# Substitutions in an antibody Fv against a DUF1330 protein

Our target is a DUF1330 domain-containing protein from Alphaproteobacteria: MAAYWIVRVNVLDADKLQAYAPLAAATVEAYGGEYLARGGASETTEGIDYARNVIVRWPDMKTAQKAYHSADYKHARQVLGDGADRLFVIVDGLPA

Our starting Fv, with its heavy (H:) and light (L:) chains each numbered sequentially, is: VH: EVQLVQSGAEVKKPGSSVKVSCKASGYTFRQSNLSWVRQAPGQGLEWMGEIQIKDGFTYYAQKFQGRVTITADESTSTAYMELSSLRSEDTAVYYCARLPFGEGSEDGYWGQGTLVTVSS VL: NFMLTQPHSVSESPGKTVTISCTRSSGSKSKLNVQWYQQRPGSAPTTVIYRNDQRASGVPDRFSGSIDSSSNSASLTISGLKTEDEADYYCQSANSTWYVGVFGGGTKLTVL

Every structure and binding outcome here comes from a computational prediction, and none has been measured.

## H:Asp55→Tyr

H:Asp55→Tyr likely makes the Fv a looser binder than the start, our first working design. In CDR-H2, the aspartate rests against the target's Val11 and forms a salt bridge with Arg52 (unprefixed residues are always the target's). Tyrosine touches both but has no charge to offer. The pose shifts, and H:Gln52 loses its hold on Arg38, Gly39 and Arg52. The salt bridge may help position the loop, and the aspartate stays.

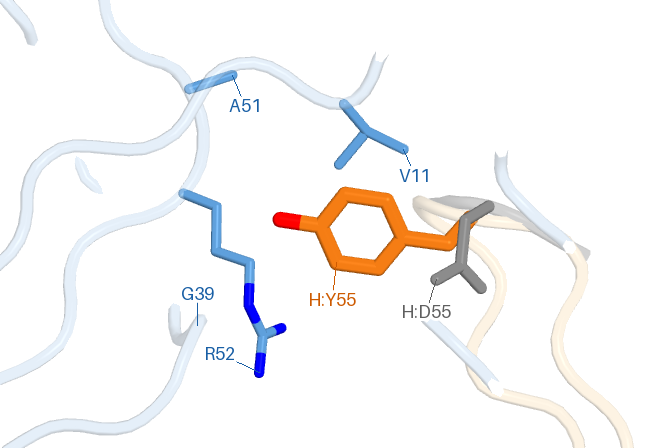
H:Asp55→Tyr near Val11 and Arg52, with the old binder laid onto the new pose, the old side chain gray, the new one orange and target residues blue. Only one of the repeated predictions is pictured each time, with dashes for its possible hydrogen bonds; the text counts only contacts that most of the models share.

## H:Lys54→Trp

The H:Lys54→Trp mutant is predicted to perform on a par with the working design. Lysine hydrogen-bonds to Ser42, pairs with Asp49 and touches Ala51. Tryptophan instead lies along Gly40, Ala41 and Ser42 and bonds to the Ala51 backbone, while H:Gln52 and H:Tyr59 lose their hydrogen bonds to Arg52. The gains and losses may cancel, and we keep lysine.

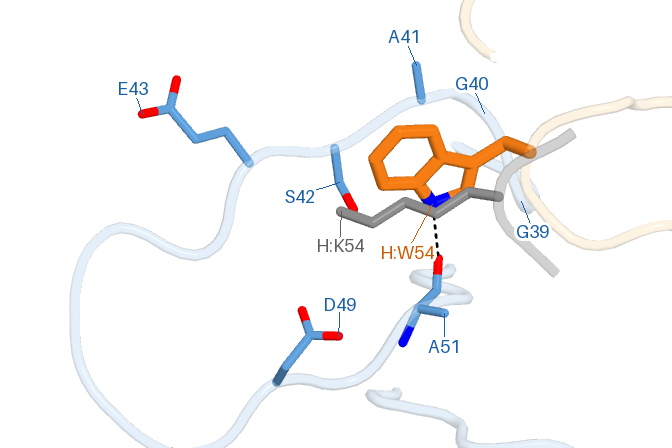
H:Lys54→Trp beside Gly40, Ala41, Ser42, Asp49 and Ala51.

## H:Asn33→Thr

Given H:Asn33→Thr, the Fv will likely bind far worse. This CDR-H1 asparagine only grazes Gly39 and Gly40, yet the mutant cannot be placed reliably on the target. Threonine branches close to the backbone and might disturb the local shape, but such light contacts do not explain so large an effect.

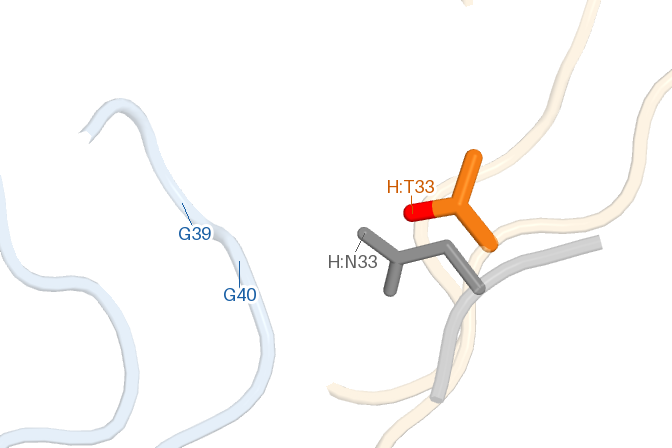
H:Asn33→Thr next to Gly39 and Gly40.

## H:Lys54→Asn/H:Tyr59→Phe

Against the working design, H:Lys54→Asn/H:Tyr59→Phe is predicted to give a far better binder. Asparagine gives up lysine's links to Ser42 and Asp49 and hydrogen-bonds to the backbone of Gly40 and Ala51. Phenylalanine loses tyrosine's hydrogen bond to Arg52 and leans on Arg38. A short amide plausibly suits exposed backbone, and a ring can lie along an arginine, but we cannot divide the credit. Both substitutions enter the working design.

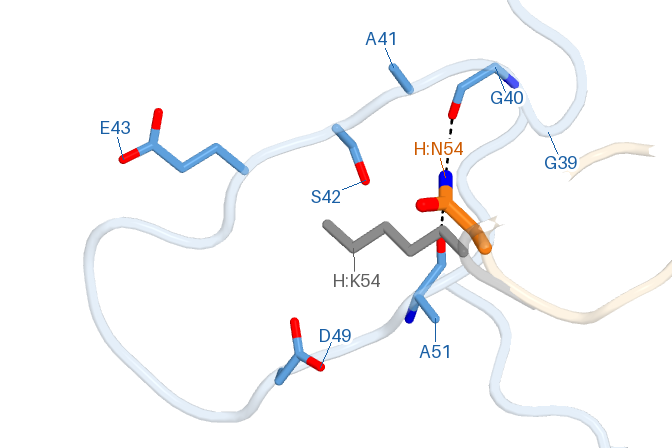
H:Lys54→Asn among Gly40, Ser42, Asp49 and Ala51.

## H:Thr58→Ser/L:Trp98→Arg

After H:Thr58→Ser/L:Trp98→Arg, predicted binding is sharply reduced. In the working design, H:Thr58 hydrogen-bonds to Gln18, while L:Trp98 in CDR-L3 covers Pro22, Ala25 and Ala26 and bonds to Glu29. The mutant has no dependable pose. Arginine may be a poor cover for that largely nonpolar helical surface, though the serine could also contribute.

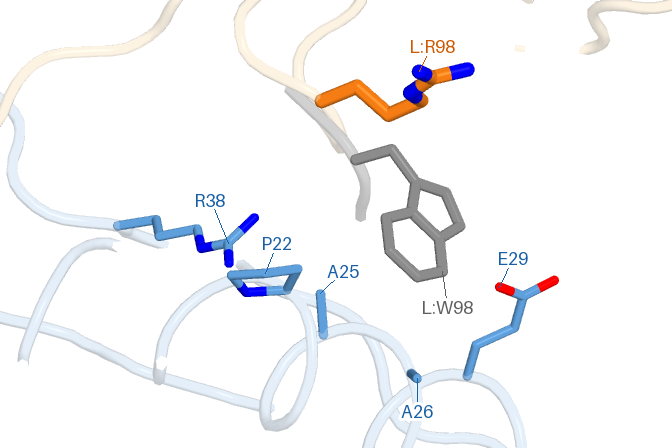
L:Trp98→Arg facing Pro22, Ala25, Ala26 and Glu29.

## L:Ala56→Pro

Introduced into the working design, L:Ala56→Pro is a neutral change for predicted binding. Neither residue makes lasting contact with the target from this CDR-L2 position, which probably explains the tolerance. We keep alanine.

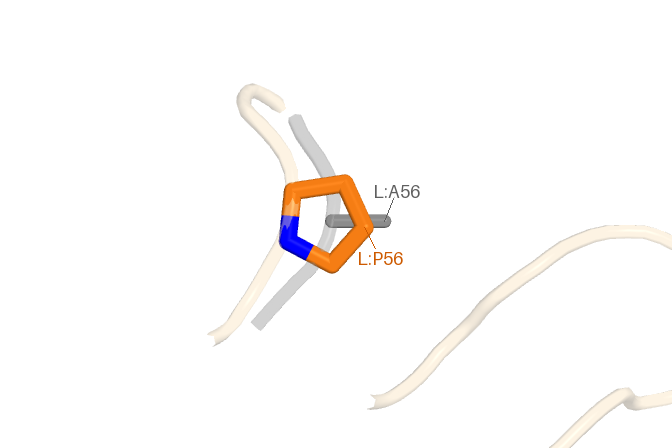
L:Ala56→Pro, with no target residue near enough to draw.

## H:Gly104→Ser

H:Gly104→Ser is expected to make binding neither tighter nor looser than in the working design. This CDR-H3 position has no persistent target contact with either residue. Elsewhere, H:Asp55 loses its packing against Arg52, at no apparent cost. The working design is unchanged.

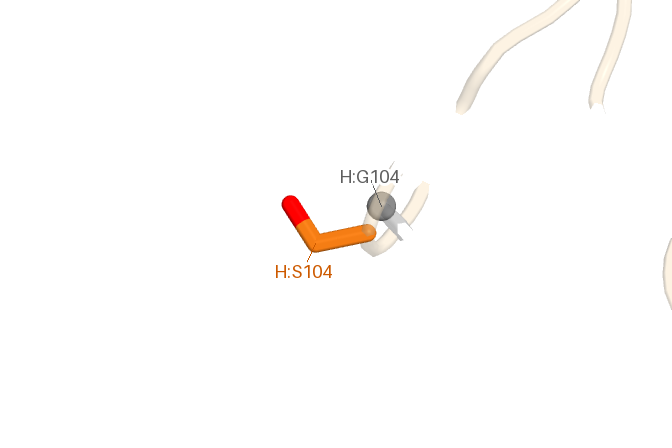
H:Gly104→Ser, with no target residue within drawing range.

## H:Gln52→Leu

The H:Gln52→Leu mutant performs far worse than the working design in the prediction. From CDR-H2, glutamine hydrogen-bonds to the Arg38 backbone and to Arg52, and sits against Gly39. With leucine, no trustworthy complex emerges. Leucine is similar in size but its side chain cannot hydrogen-bond, suggesting that the amide is what matters.

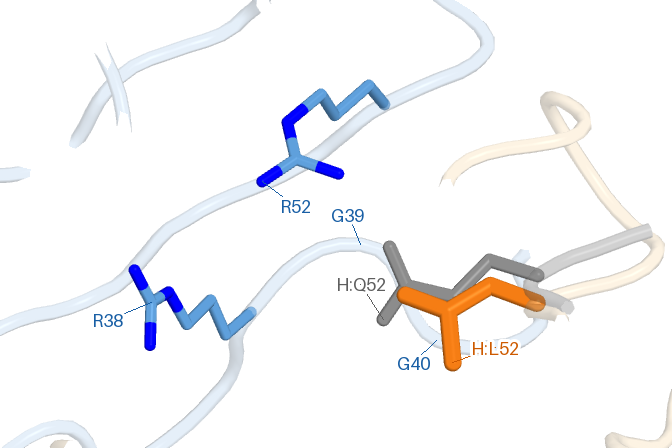
H:Gln52→Leu beside Arg38, Gly39, Gly40 and Arg52.

## L:Ser96→Leu

If the Fv is given L:Ser96→Leu, it is expected to bind better. Serine in CDR-L3 holds Arg38 only through its own backbone. Leucine keeps that hydrogen bond and settles against Tyr35 and Arg38, so added nonpolar contact may be the benefit. H:Asn33 also gains a bond to the Gly39 backbone and L:Thr97 meets Tyr35, although H:Asp55 packs less against Arg52. We carry the leucine forward.

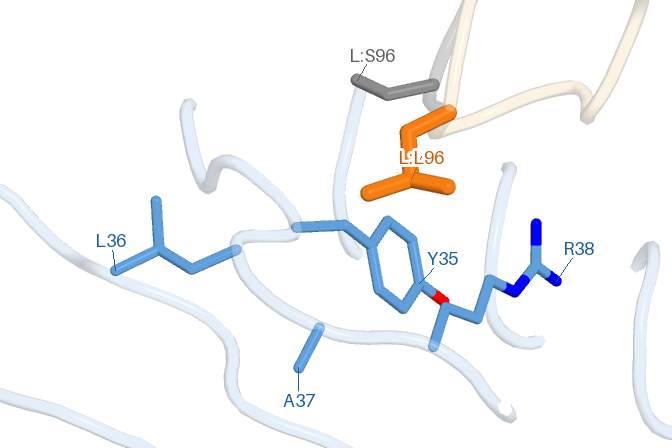
L:Ser96→Leu alongside Tyr35, Leu36, Ala37 and Arg38.

## H:Gln52→Tyr

H:Gln52→Tyr is predicted to leave us with a much poorer binder than the working design. The ring lies on Gly39 and Gly40, but glutamine's hydrogen bonds to Arg38 and Arg52 disappear. H:Asn33 and H:Phe59 lose contacts too, and new bonds from L:Tyr99 to those arginines apparently cannot compensate. Like leucine at this position, tyrosine points to a need for the amide.

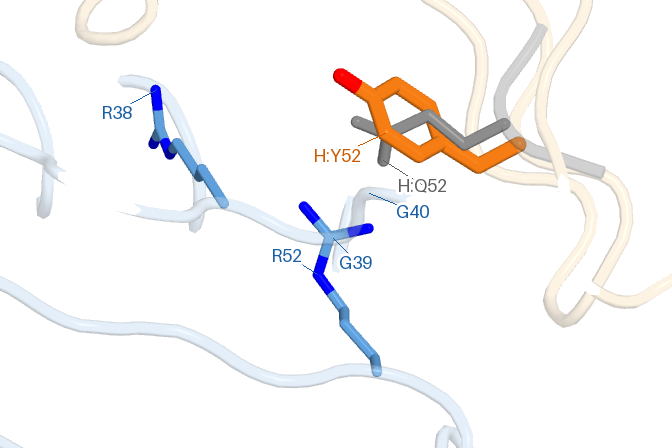
H:Gln52→Tyr with Arg38, Gly39, Gly40 and Arg52.

## L:Thr97→Trp

With L:Thr97→Trp, computed binding falls steeply. Threonine fits against Ala25 and Tyr35, with its backbone bonded to Arg38. Tryptophan retains Tyr35 and Arg38, leaves Ala25, and reaches Val28, Glu29 and the Gly33 backbone. Heavy-chain contacts rearrange as well: H:Gln52 and H:Asn54 replace H:Asn33 in bonding to Gly39, and H:Phe57 comes off Arg52. The bulky ring may win local contact at the expense of the overall fit.

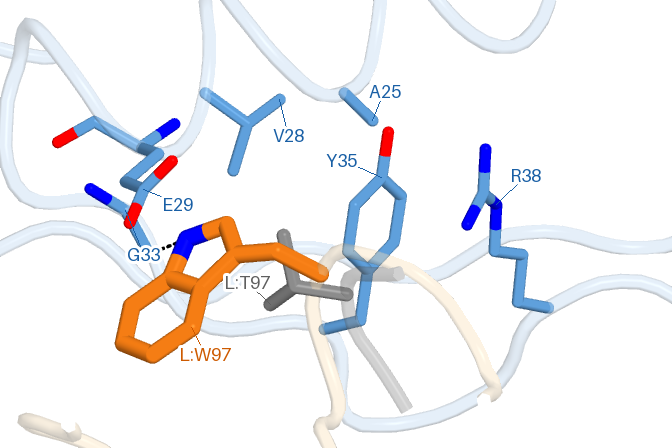
L:Thr97→Trp among Ala25, Val28, Glu29, Gly33 and Tyr35.

## H:Asp55→Ser/H:Thr58→Ile

In this binder, H:Asp55→Ser/H:Thr58→Ile is a predicted setback. Serine still touches Val11 but loses the salt bridge to Arg52, while isoleucine maintains a bond to Gln18 through its backbone. H:Phe57 also leaves Arg52, and a new salt bridge from H:Arg30 to Asp49 brings no rescue. The missing charge would fit what we saw with H:Asp55→Tyr, but this mutant does not isolate it.

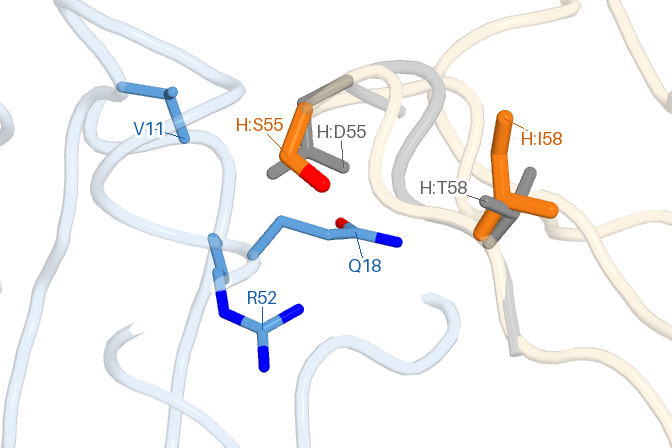
H:Asp55→Ser/H:Thr58→Ile near Val11, Gln18 and Arg52.

## H:Glu103→Arg/L:Leu96→Phe

H:Glu103→Arg/L:Leu96→Phe is predicted to loosen binding relative to the working design. In CDR-H3, glutamate merely brushes Leu36, and arginine does no more at Gly40 and Ala41. Phenylalanine keeps the backbone bond to Arg38 but loses leucine's packing on Tyr35 and Arg38, and H:Asn33 lets go of Gly39. The rigid ring may fit this strand less well, though the charge reversal could share the blame.

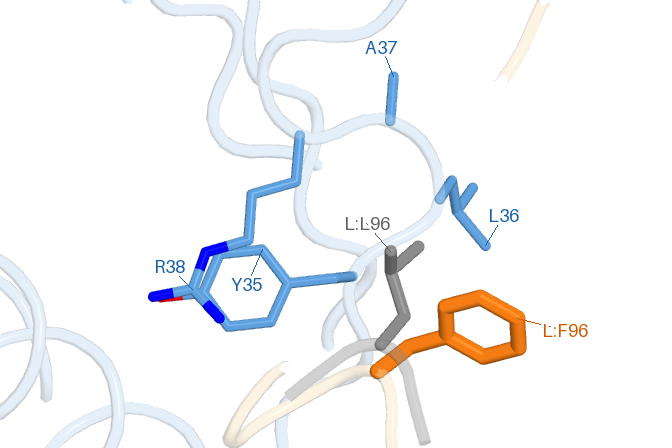
L:Leu96→Phe beside Tyr35, Leu36, Ala37 and Arg38.

## H:Asn33→Pro

As modelled, the H:Asn33→Pro mutant performs far worse than the working design. Proline touches Gly40 and Ala41 but cannot supply asparagine's hydrogen bond to the Gly39 backbone. H:Phe57 and H:Phe59 also slip off Arg52 and Arg38, respectively. Since threonine fared badly before that hydrogen bond was present, asparagine's shape may matter as well as its polarity.

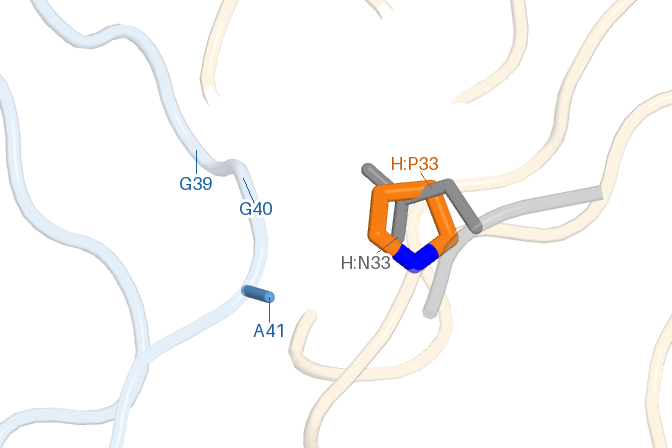
H:Asn33→Pro next to Gly39, Gly40 and Ala41.

## H:Gly104→Ser, with L:Leu96 present

Given H:Gly104→Ser, the current working design is expected to bind better. Neither glycine nor serine holds a steady contact with the target, so the contacts offer no explanation. The same substitution looked neutral before L:Leu96 arrived, which cautions us against a general rule. Serine joins the working design.

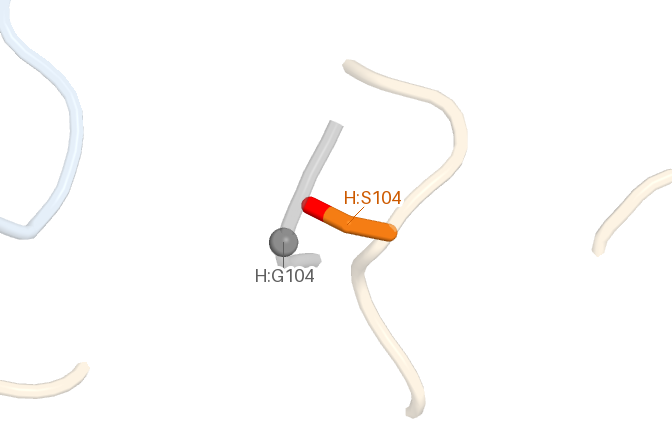
H:Gly104→Ser, with no target residue close enough to show.

## H:Phe57→Tyr/L:Tyr99→Phe

After H:Phe57→Tyr/L:Tyr99→Phe, modelled binding is greatly reduced. H:Phe57 nestles among Leu17, Gln18, Ala21 and Arg52, whereas L:Tyr99 only skims Arg38. The mutant yields no reliable pose. An added hydroxyl may be unwelcome in the partly nonpolar site around H:Phe57, but we cannot separate that from removing the light-chain hydroxyl.

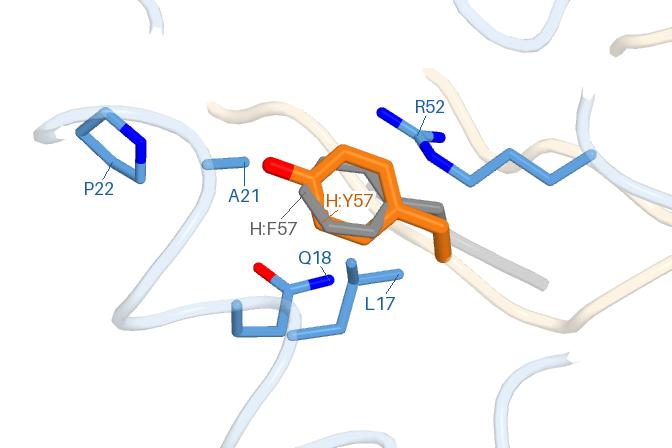
H:Phe57→Tyr among Leu17, Gln18, Ala21 and Arg52.

## L:Trp98→Tyr

Introduced alone, L:Trp98→Tyr is a setback for predicted binding. Tyrosine preserves the contacts with Ala25 and Glu29, including the hydrogen bond, but no longer covers Pro22 or Ala26. Tryptophan's advantage therefore seems to be the breadth of its ring system across the helix.

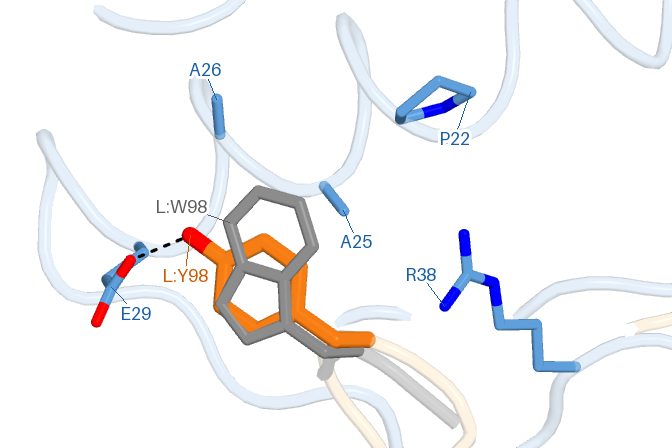
L:Trp98→Tyr facing Pro22, Ala25, Ala26 and Glu29.

## H:Thr58→Pro/L:Trp98→Phe

Against the working design, H:Thr58→Pro/L:Trp98→Phe is predicted to give a far poorer binder. Its placement is too uncertain for us to read new contacts. Proline lacks both a hydroxyl and a backbone NH, which could cost the bond to Gln18. Phenylalanine is smaller than tryptophan, and its ring has no donor for Glu29. Either or both may be responsible.

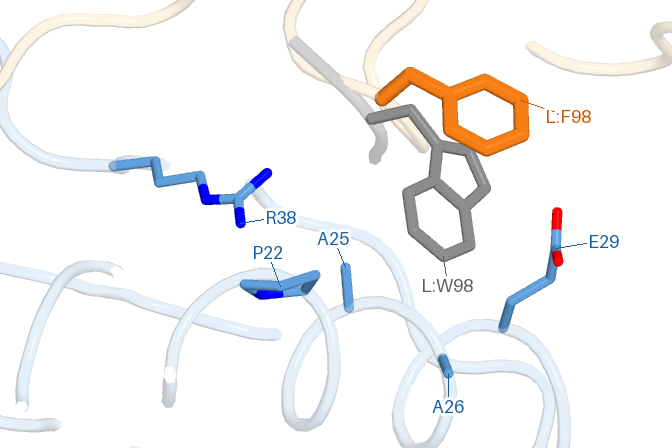
L:Trp98→Phe near Pro22, Ala25, Ala26 and Glu29, with the mutant laid onto the earlier design's pose.

## H:Lys54→Asn/H:Tyr59→Phe/H:Gly104→Ser/L:Ser96→Leu

These substitutions together give the best design of the series. It is predicted to bind far better than the start, and its interface is modelled with confidence.

Its sequence is: VH: EVQLVQSGAEVKKPGSSVKVSCKASGYTFRQSNLSWVRQAPGQGLEWMGEIQINDGFTFYAQKFQGRVTITADESTSTAYMELSSLRSEDTAVYYCARLPFGESSEDGYWGQGTLVTVSS VL: NFMLTQPHSVSESPGKTVTISCTRSSGSKSKLNVQWYQQRPGSAPTTVIYRNDQRASGVPDRFSGSIDSSSNSASLTISGLKTEDEADYYCQSANLTWYVGVFGGGTKLTVL

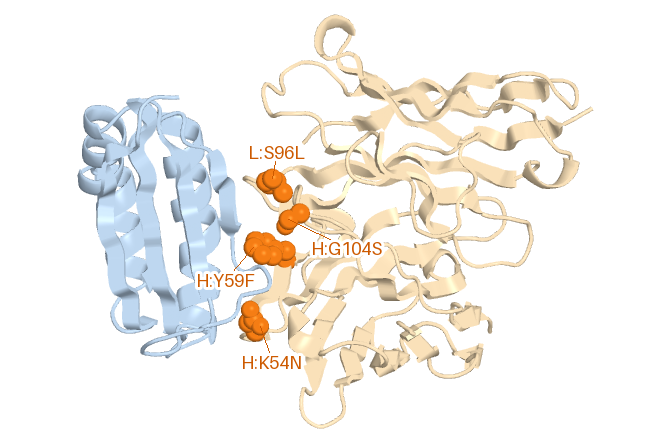
The final complex, with the target pale blue, the binder pale orange and side chains that differ from the start as orange spheres.

So what does this target want from a binder? Around Arg38, Gly39, Gly40, Ala51 and Arg52, the predictions favor amides that hydrogen-bond to the target's backbone: H:Asn33, H:Gln52 and H:Asn54. They also favor a negative charge at H:Asp55, opposite Arg52. H:Phe59 rests on Arg38, though its benefit is seen only together with H:Asn54.

On the helical surface, they favor nonpolar rings, with H:Phe57 against Leu17 and Ala21 and the broad L:Trp98 spanning Pro22 to Glu29, while H:Thr58 bonds to Gln18. The backbones of L:Leu96 and L:Thr97 hold Arg38, with an aliphatic side chain preferred at the first and a compact one at the second. Leucine's packing does not persist in the final model, so its role remains tentative, and the benefit of H:Ser104 is unexplained.

The predictions argue against replacing the amides of H:Asn33 or H:Gln52, removing the charge of H:Asp55, shrinking L:Trp98 or putting a bulky ring in place of L:Thr97. On this surface, they favor added contact that leaves the central hydrogen bonds intact.